Interviewer: What chemical problem does this site pose?

Designer: The target, a non-specific serine/threonine protein kinase from Lamiales, presents a strand edge beside a leucine-rich helix and loop. A binder has to satisfy backbone hydrogen bonds and cover greasy side chains while accommodating the polar residues among them.

Interviewer: The target sequence is: MENKNGNMLFDSLGKLSYLENLKLQNDVFPCPPSEGKLASLPQRYKFPSKLKKLTLSDTLLDWKEMSTLGMLENLEVLKLKDNAFQGERWRPEDGGFRALKVLHIGRTELVFWDASAQHFPRLRNLFLRHCGSLQKLPPGFAEVSSLQLVDLYCTTKSAAASAREIREKKLWIQGEQGTRGNEFKLSIYPPDQ

The starting minibinder, 63 residues long, is: MILTLALRPIDRDAGAPDVPILTDDIAELARYDEDWRDRAERILRDPGIPPGQLELVVRFSPR

The predicted pose of the binder on its target:
């Protein structure tokens, strides 16, 4: 997207000032892309200013490009479908994802997710689908008071165990503060993970 | 590379047909840029269609 063709596309997309929902998708038929990697995302001002939902599929971006998405001040829903990002490590920048309520991460090579509560202050729902290398969820998610749903589908045993630890710590924090919030729901499939 | 742009109802790929705005080679986008943006803006500004109900889908396909 930062190459010549991507810059032309985003110059045009940024002018759609009423656009709230955007999906960028590399076609995987007849075969998955191997050379369709984007070098980087454009700067935040090239995105539609009212953008609330972004879906990326097979875009093959490096996790470092998430810093750009974290600067999208109105972004509420982020869906990272199959192979949207590549690499084993993701550490979000401080001060990002201020409005993000829903994070969906599909198939990914991510192993180490180094984040804290301040990186996702308004996160409500987390969906992990086929994150088969992920070691654990950020333990600081227990301190994200808005987080009310974590749904793991075909992850790892260690990630599932970390999600159960988050649930237990969240219940302890809520009980100690006297703030019996809404139910925190944890769903794990397969159930014996 | 072929570029397809379509506005569609936002309902998680329920199989409703897309309303295509532009299908073109990305190298030719600049030649027709004003036309497809004008069409997209007219749809997005329609007072009968809240913009939160529409999603712009950009697909990149190999030639």

How do they meet?

Designer: Every structure and effect here comes from computer prediction, with nothing measured. The binder's third strand pairs with the target from N21 to D27, and its first helix lies across target N5, S12 and L16. Each mutant is compared with the reference, meaning the best design so far.

Interviewer: Take the binder substitutions D13->L and I26->Q. Loop residue D13 has no lasting target contact, while helix residue I26 rests against target N5. What happens?

Designer: Predicted binding is essentially unchanged, so the reference stays. Neither new residue holds a contact, which suggests that the packing against N5 is dispensable.

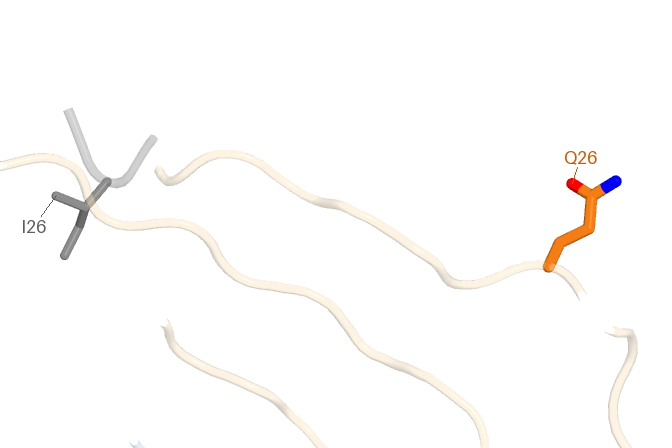
I26->Q, with the old binder laid onto the new pose, the old side chain gray and the new one orange; target residues, blue in close-ups, are too distant to appear here. The close-ups each come from a single predicted structure, whose polar contacts are dashed; the discussion ignores those that don't recur across predictions.

Interviewer: And I26->T alone, at that same spot beside target N5?

Designer: It is expected neither to help nor to hurt, and is dropped. Threonine loses N5, while binder L44 gains target L16. Again, isoleucine seems unnecessary.

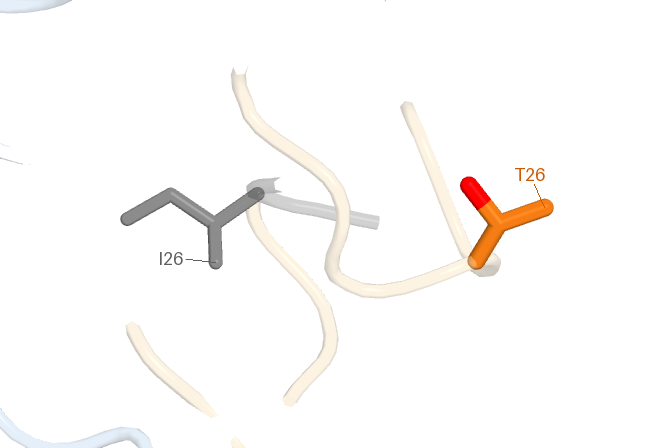
I26->T, with the old binder laid onto the new pose and no target residue near enough to draw.

Interviewer: What about I10->V with L54->A? Loop residue I10 touches target N21 and K53, and the backbone of strand residue L54 hydrogen-bonds to N21.

Designer: The prediction stays level, and neither is kept. V10 only grazes N21. A54 retains the hydrogen bond, presumably because a backbone bond needs no leucine side chain.

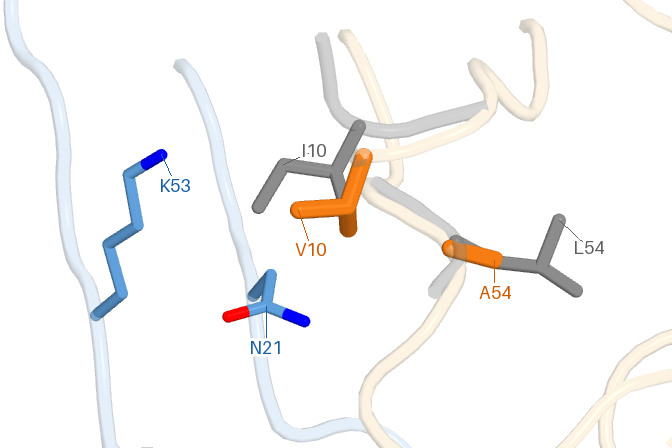
I10->V and L54->A, with target N21 and K53.

Interviewer: Suppose I10->V comes with Q53->A, at a binder loop position with no lasting target contact.

Designer: That pair is predicted to strengthen binding, and becomes the reference. V10 touches target N21 without reaching K53, A53 stays clear, and binder A40 loses target L16. These contacts don't explain the gain, and neither substitution appears alone.

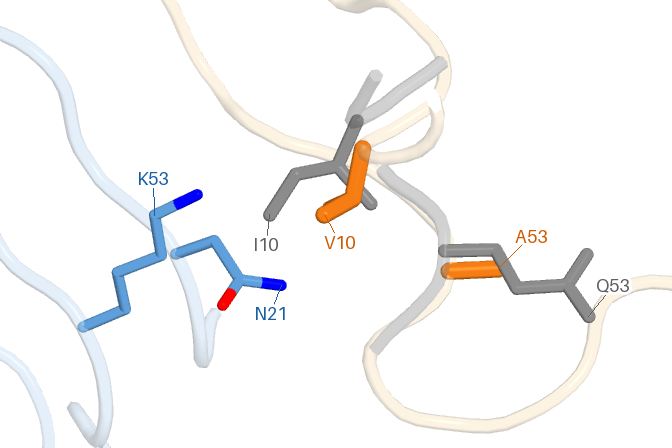
I10->V and Q53->A, with target N21 and K53.

Interviewer: In this reference, helix residue L29 sits against target M8 and L9. What does L29->F do?

Designer: No real change is expected, so leucine stays. The ring touches target L9 and S12, perhaps trading one patch for a comparable one.

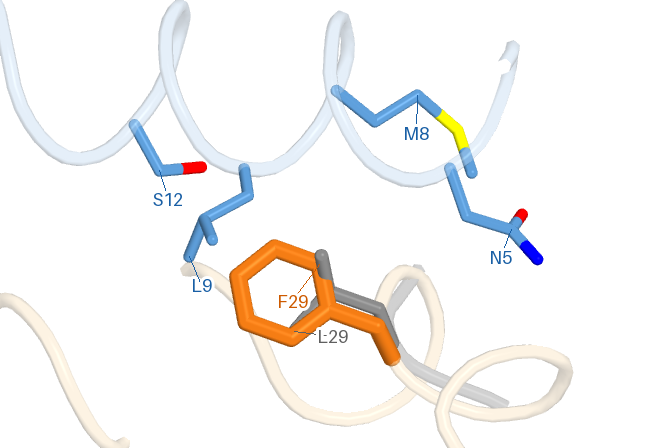
L29->F, with target N5, M8, L9 and S12.

Interviewer: How about I26->H, where isoleucine still meets target N5?

Designer: Predicted binding holds steady, as does the reference. Histidine keeps the N5 contact, while binder L29 loses target M8. Position 26 appears tolerant of quite different chemistries.

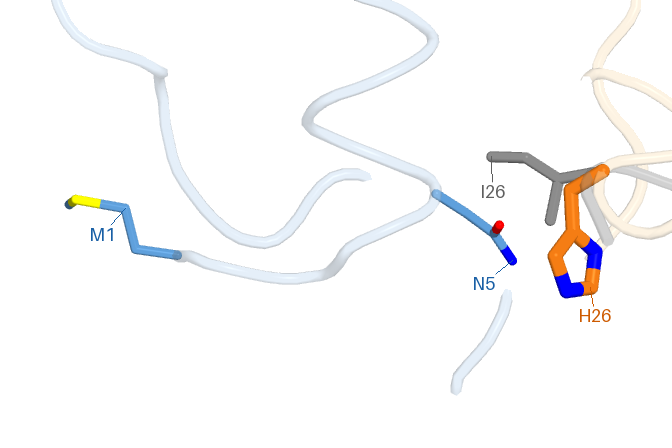
I26->H, with target M1 and N5.

Interviewer: On the pairing strand, R59 lies against target Q25 and D27. What follows from R59->G?

Designer: It is expected to help, and is carried forward. Glycine only brushes Q25. Binder V57 gains Q25 and E41 gains target Y18, while binder S61 loses its hydrogen bond to D27 and M1 leaves target G36. Removing a long side chain may let the neighbours settle, though the contacts give no clear reason.

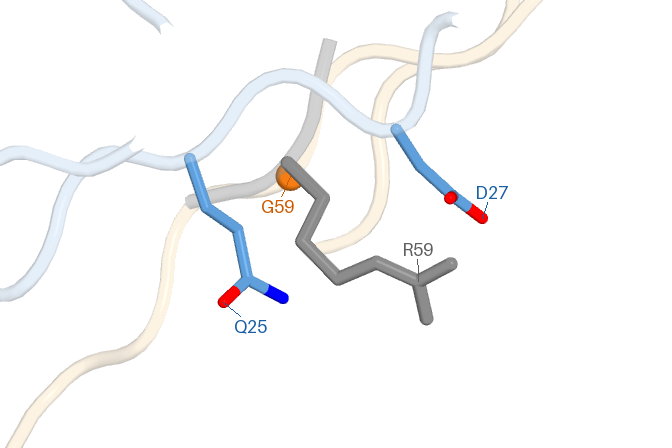
R59->G, with target Q25 and D27.

Interviewer: Consider L29->F with D33->A. L29 touches target M8 and L9, and D33, on the same helix, hydrogen-bonds to target S12.

Designer: This mutant is predicted to weaken binding and is set aside. F29 again meets L9 and S12, alanine hardly reaches S12, and binder E55 loses target L22 and K23. Since L29->F alone is neutral on an earlier reference, the missing hydrogen bond is the likelier cause.

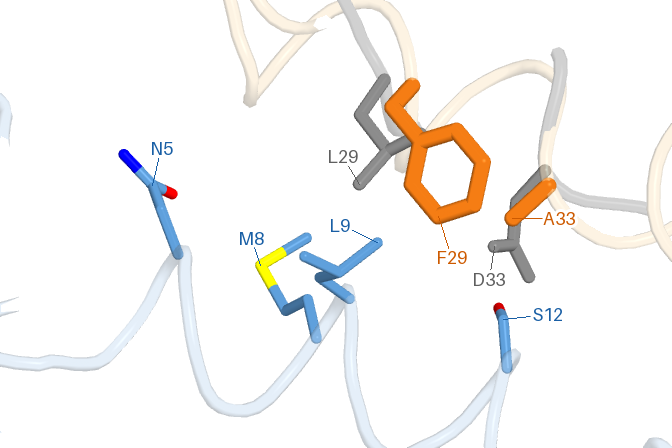
L29->F and D33->A, with target N5, M8, L9 and S12.

Interviewer: What of D24->V with A30->P? D24, on the second strand, has no stable target contact, and helix residue A30 touches target M8.

Designer: Together they are expected to help, giving a new reference. V24 stays off the target, while P30 meets both N5 and M8. The backbone of binder I26 now hydrogen-bonds to N5, and D33 gains M8. Proline often disrupts helices, but here its ring may seat this one more snugly. V24 could also contribute indirectly.

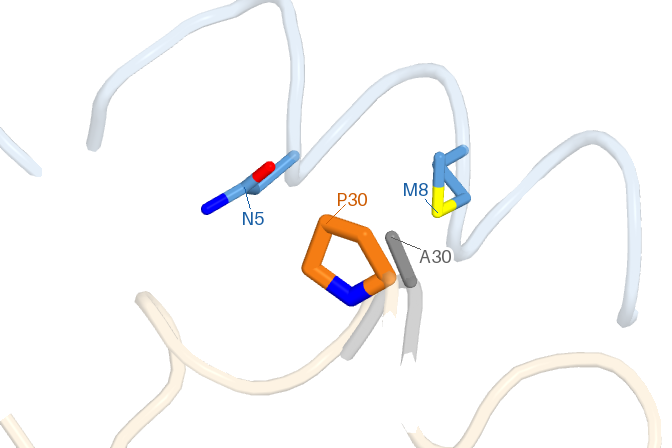
A30->P, with target N5 and M8.

Interviewer: Now L5->V with L29->F. L5, on the first strand, touches target L9, and L29 spans target N5, M8 and L9.

Designer: The pair is expected to hurt, so both leucines remain. V5 no longer reaches L9, and F29 misses N5. Valine may be too short, or the ring may fit less well beside P30.

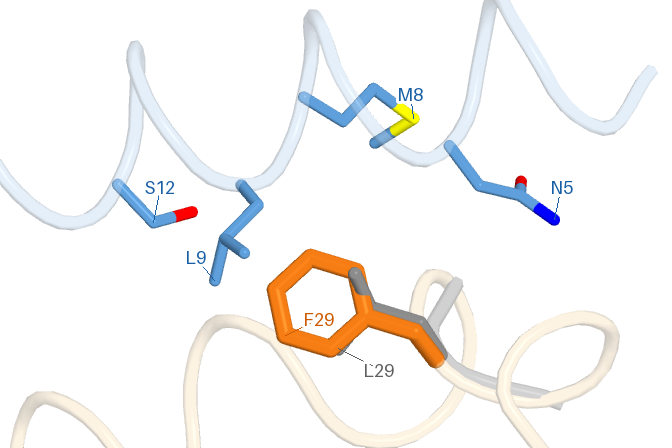
L29->F, with target N5, M8, L9 and S12.

Interviewer: Helix residue E41 leans on target L16. How does E41->V fare?

Designer: It makes no appreciable predicted difference, and glutamate stays. Valine only skims L16, so its greasier character may be offset by its shorter reach.

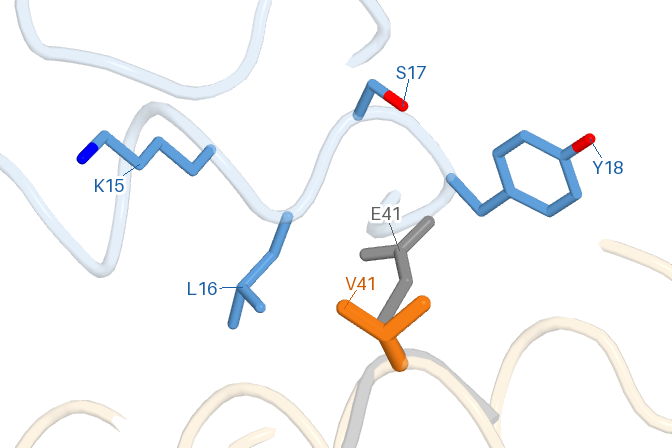
E41->V, with target K15, L16, S17 and Y18.

Interviewer: And I26->F with G52->A? Both old residues make backbone hydrogen bonds, I26 to target N5 and loop residue G52 to target N21.

Designer: Expected binding is about the same, and the reference stands. Both bonds survive, and F26 adds packing against N5. Elsewhere, gains and losses may cancel: binder W36 picks up target L13, for example, while F60 loses target L9.

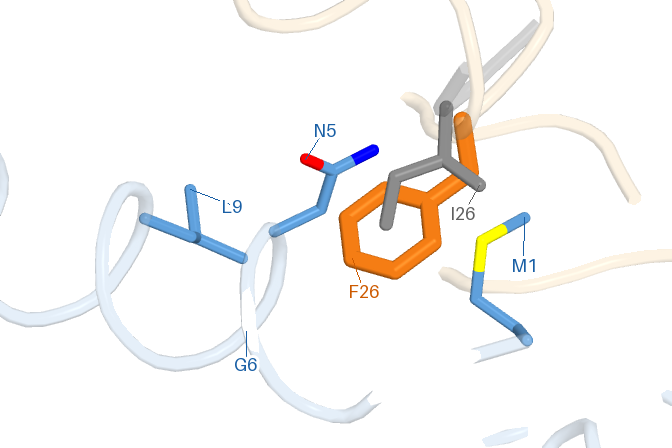
I26->F, with target M1, N5, G6 and L9.

Interviewer: Take D33->Y with F60->Y. D33 touches target M8 and hydrogen-bonds to S12. F60 touches target L9 and pairs its backbone with Q25 and D27.

Designer: They are predicted to weaken binding, so neither is adopted. Y33 still meets M8 and bonds to S12, but binder R37 loses its own bond to S12. Y60 keeps the backbone pairing and loses L9. Either bulk at 33 or a hydroxyl near a greasy patch at 60 could be responsible.

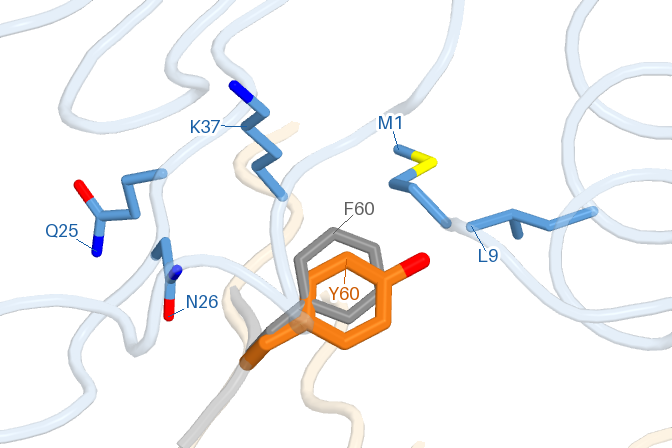
F60->Y, with target M1, L9, Q25, N26 and K37.

Interviewer: What about D33->N alone, facing the same target M8 and S12?

Designer: The predicted effect is neutral, and aspartate stays. Asparagine preserves both interactions, suggesting that size and hydrogen bonding matter more here than charge.

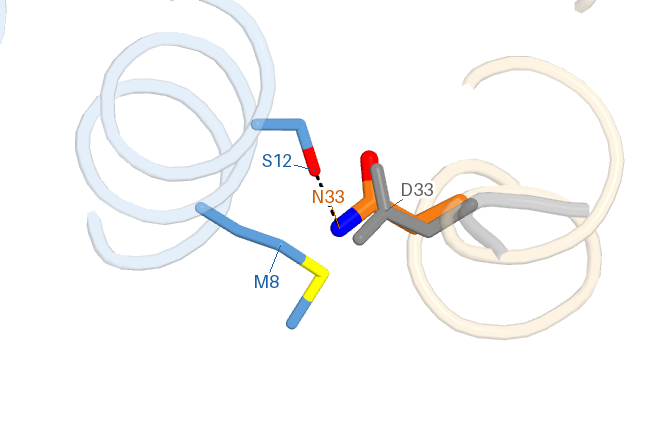
D33->N, with target M8 and S12.

Interviewer: And R8->W with D33->Q? R8, on the first strand, sits near the similarly charged target K23, while D33 engages target M8 and S12.

Designer: This mutant is expected to hurt greatly and is discarded. W8 finds no stable partner, and Q33 bonds to S12 but loses M8. Binder I26 loses its bond to target N5, L29 leaves L9, and W36 leaves S12. The longer glutamine may displace the helix, or tryptophan may disturb the fold; the two cannot be separated.

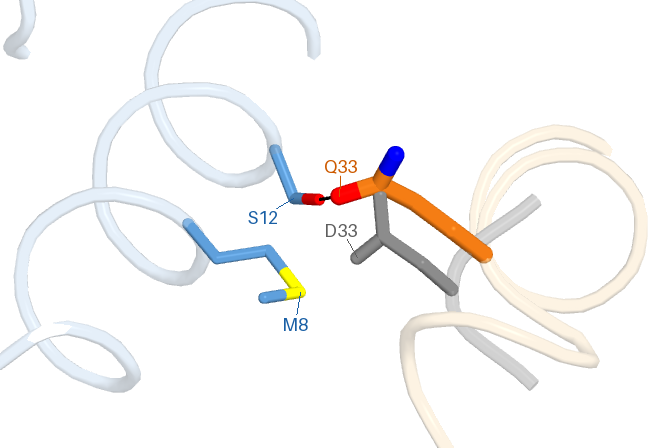
D33->Q, with target M8 and S12.

Interviewer: Which design comes out best overall?

Designer: The one carrying I10->V, D24->V, A30->P, Q53->A and R59->G. Together they are predicted to strengthen binding greatly over the start, with a confidently modelled interface. Its sequence is: MILTLALRPVDRDAGAPDVPILTVDIAELPRYDEDWRDRAERILRDPGIPPGALELVVGFSPR

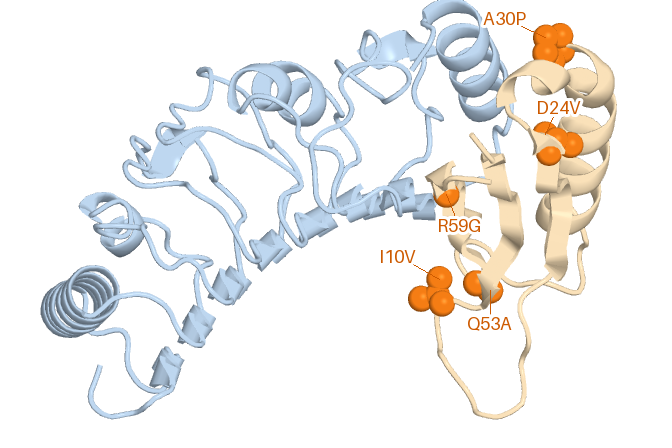
The final complex, with the target pale blue, the binder pale orange and side chains that differ from the start as orange spheres.

Interviewer: So what does this target want from a binder?

Designer: The predictions favor a strand whose L56, V58 and F60 pair with the target backbone while laying hydrophobic side chains on its leucines. Position 59 is predicted to do better with glycine than arginine. Alongside, binder L3, L5 and L29 cover target L9, P30 meets N5 and M8, and W36 covers S12 and L16. Position 33 favors a short hydrogen-bonding partner for target S12, either aspartate or asparagine. Binder positions 26 and 41 tolerate the changes tried.

The predictions argue against alanine or larger residues at 33, a shorter side chain at 5, tyrosine at 60 and tryptophan at 8, although each warning rests on paired substitutions.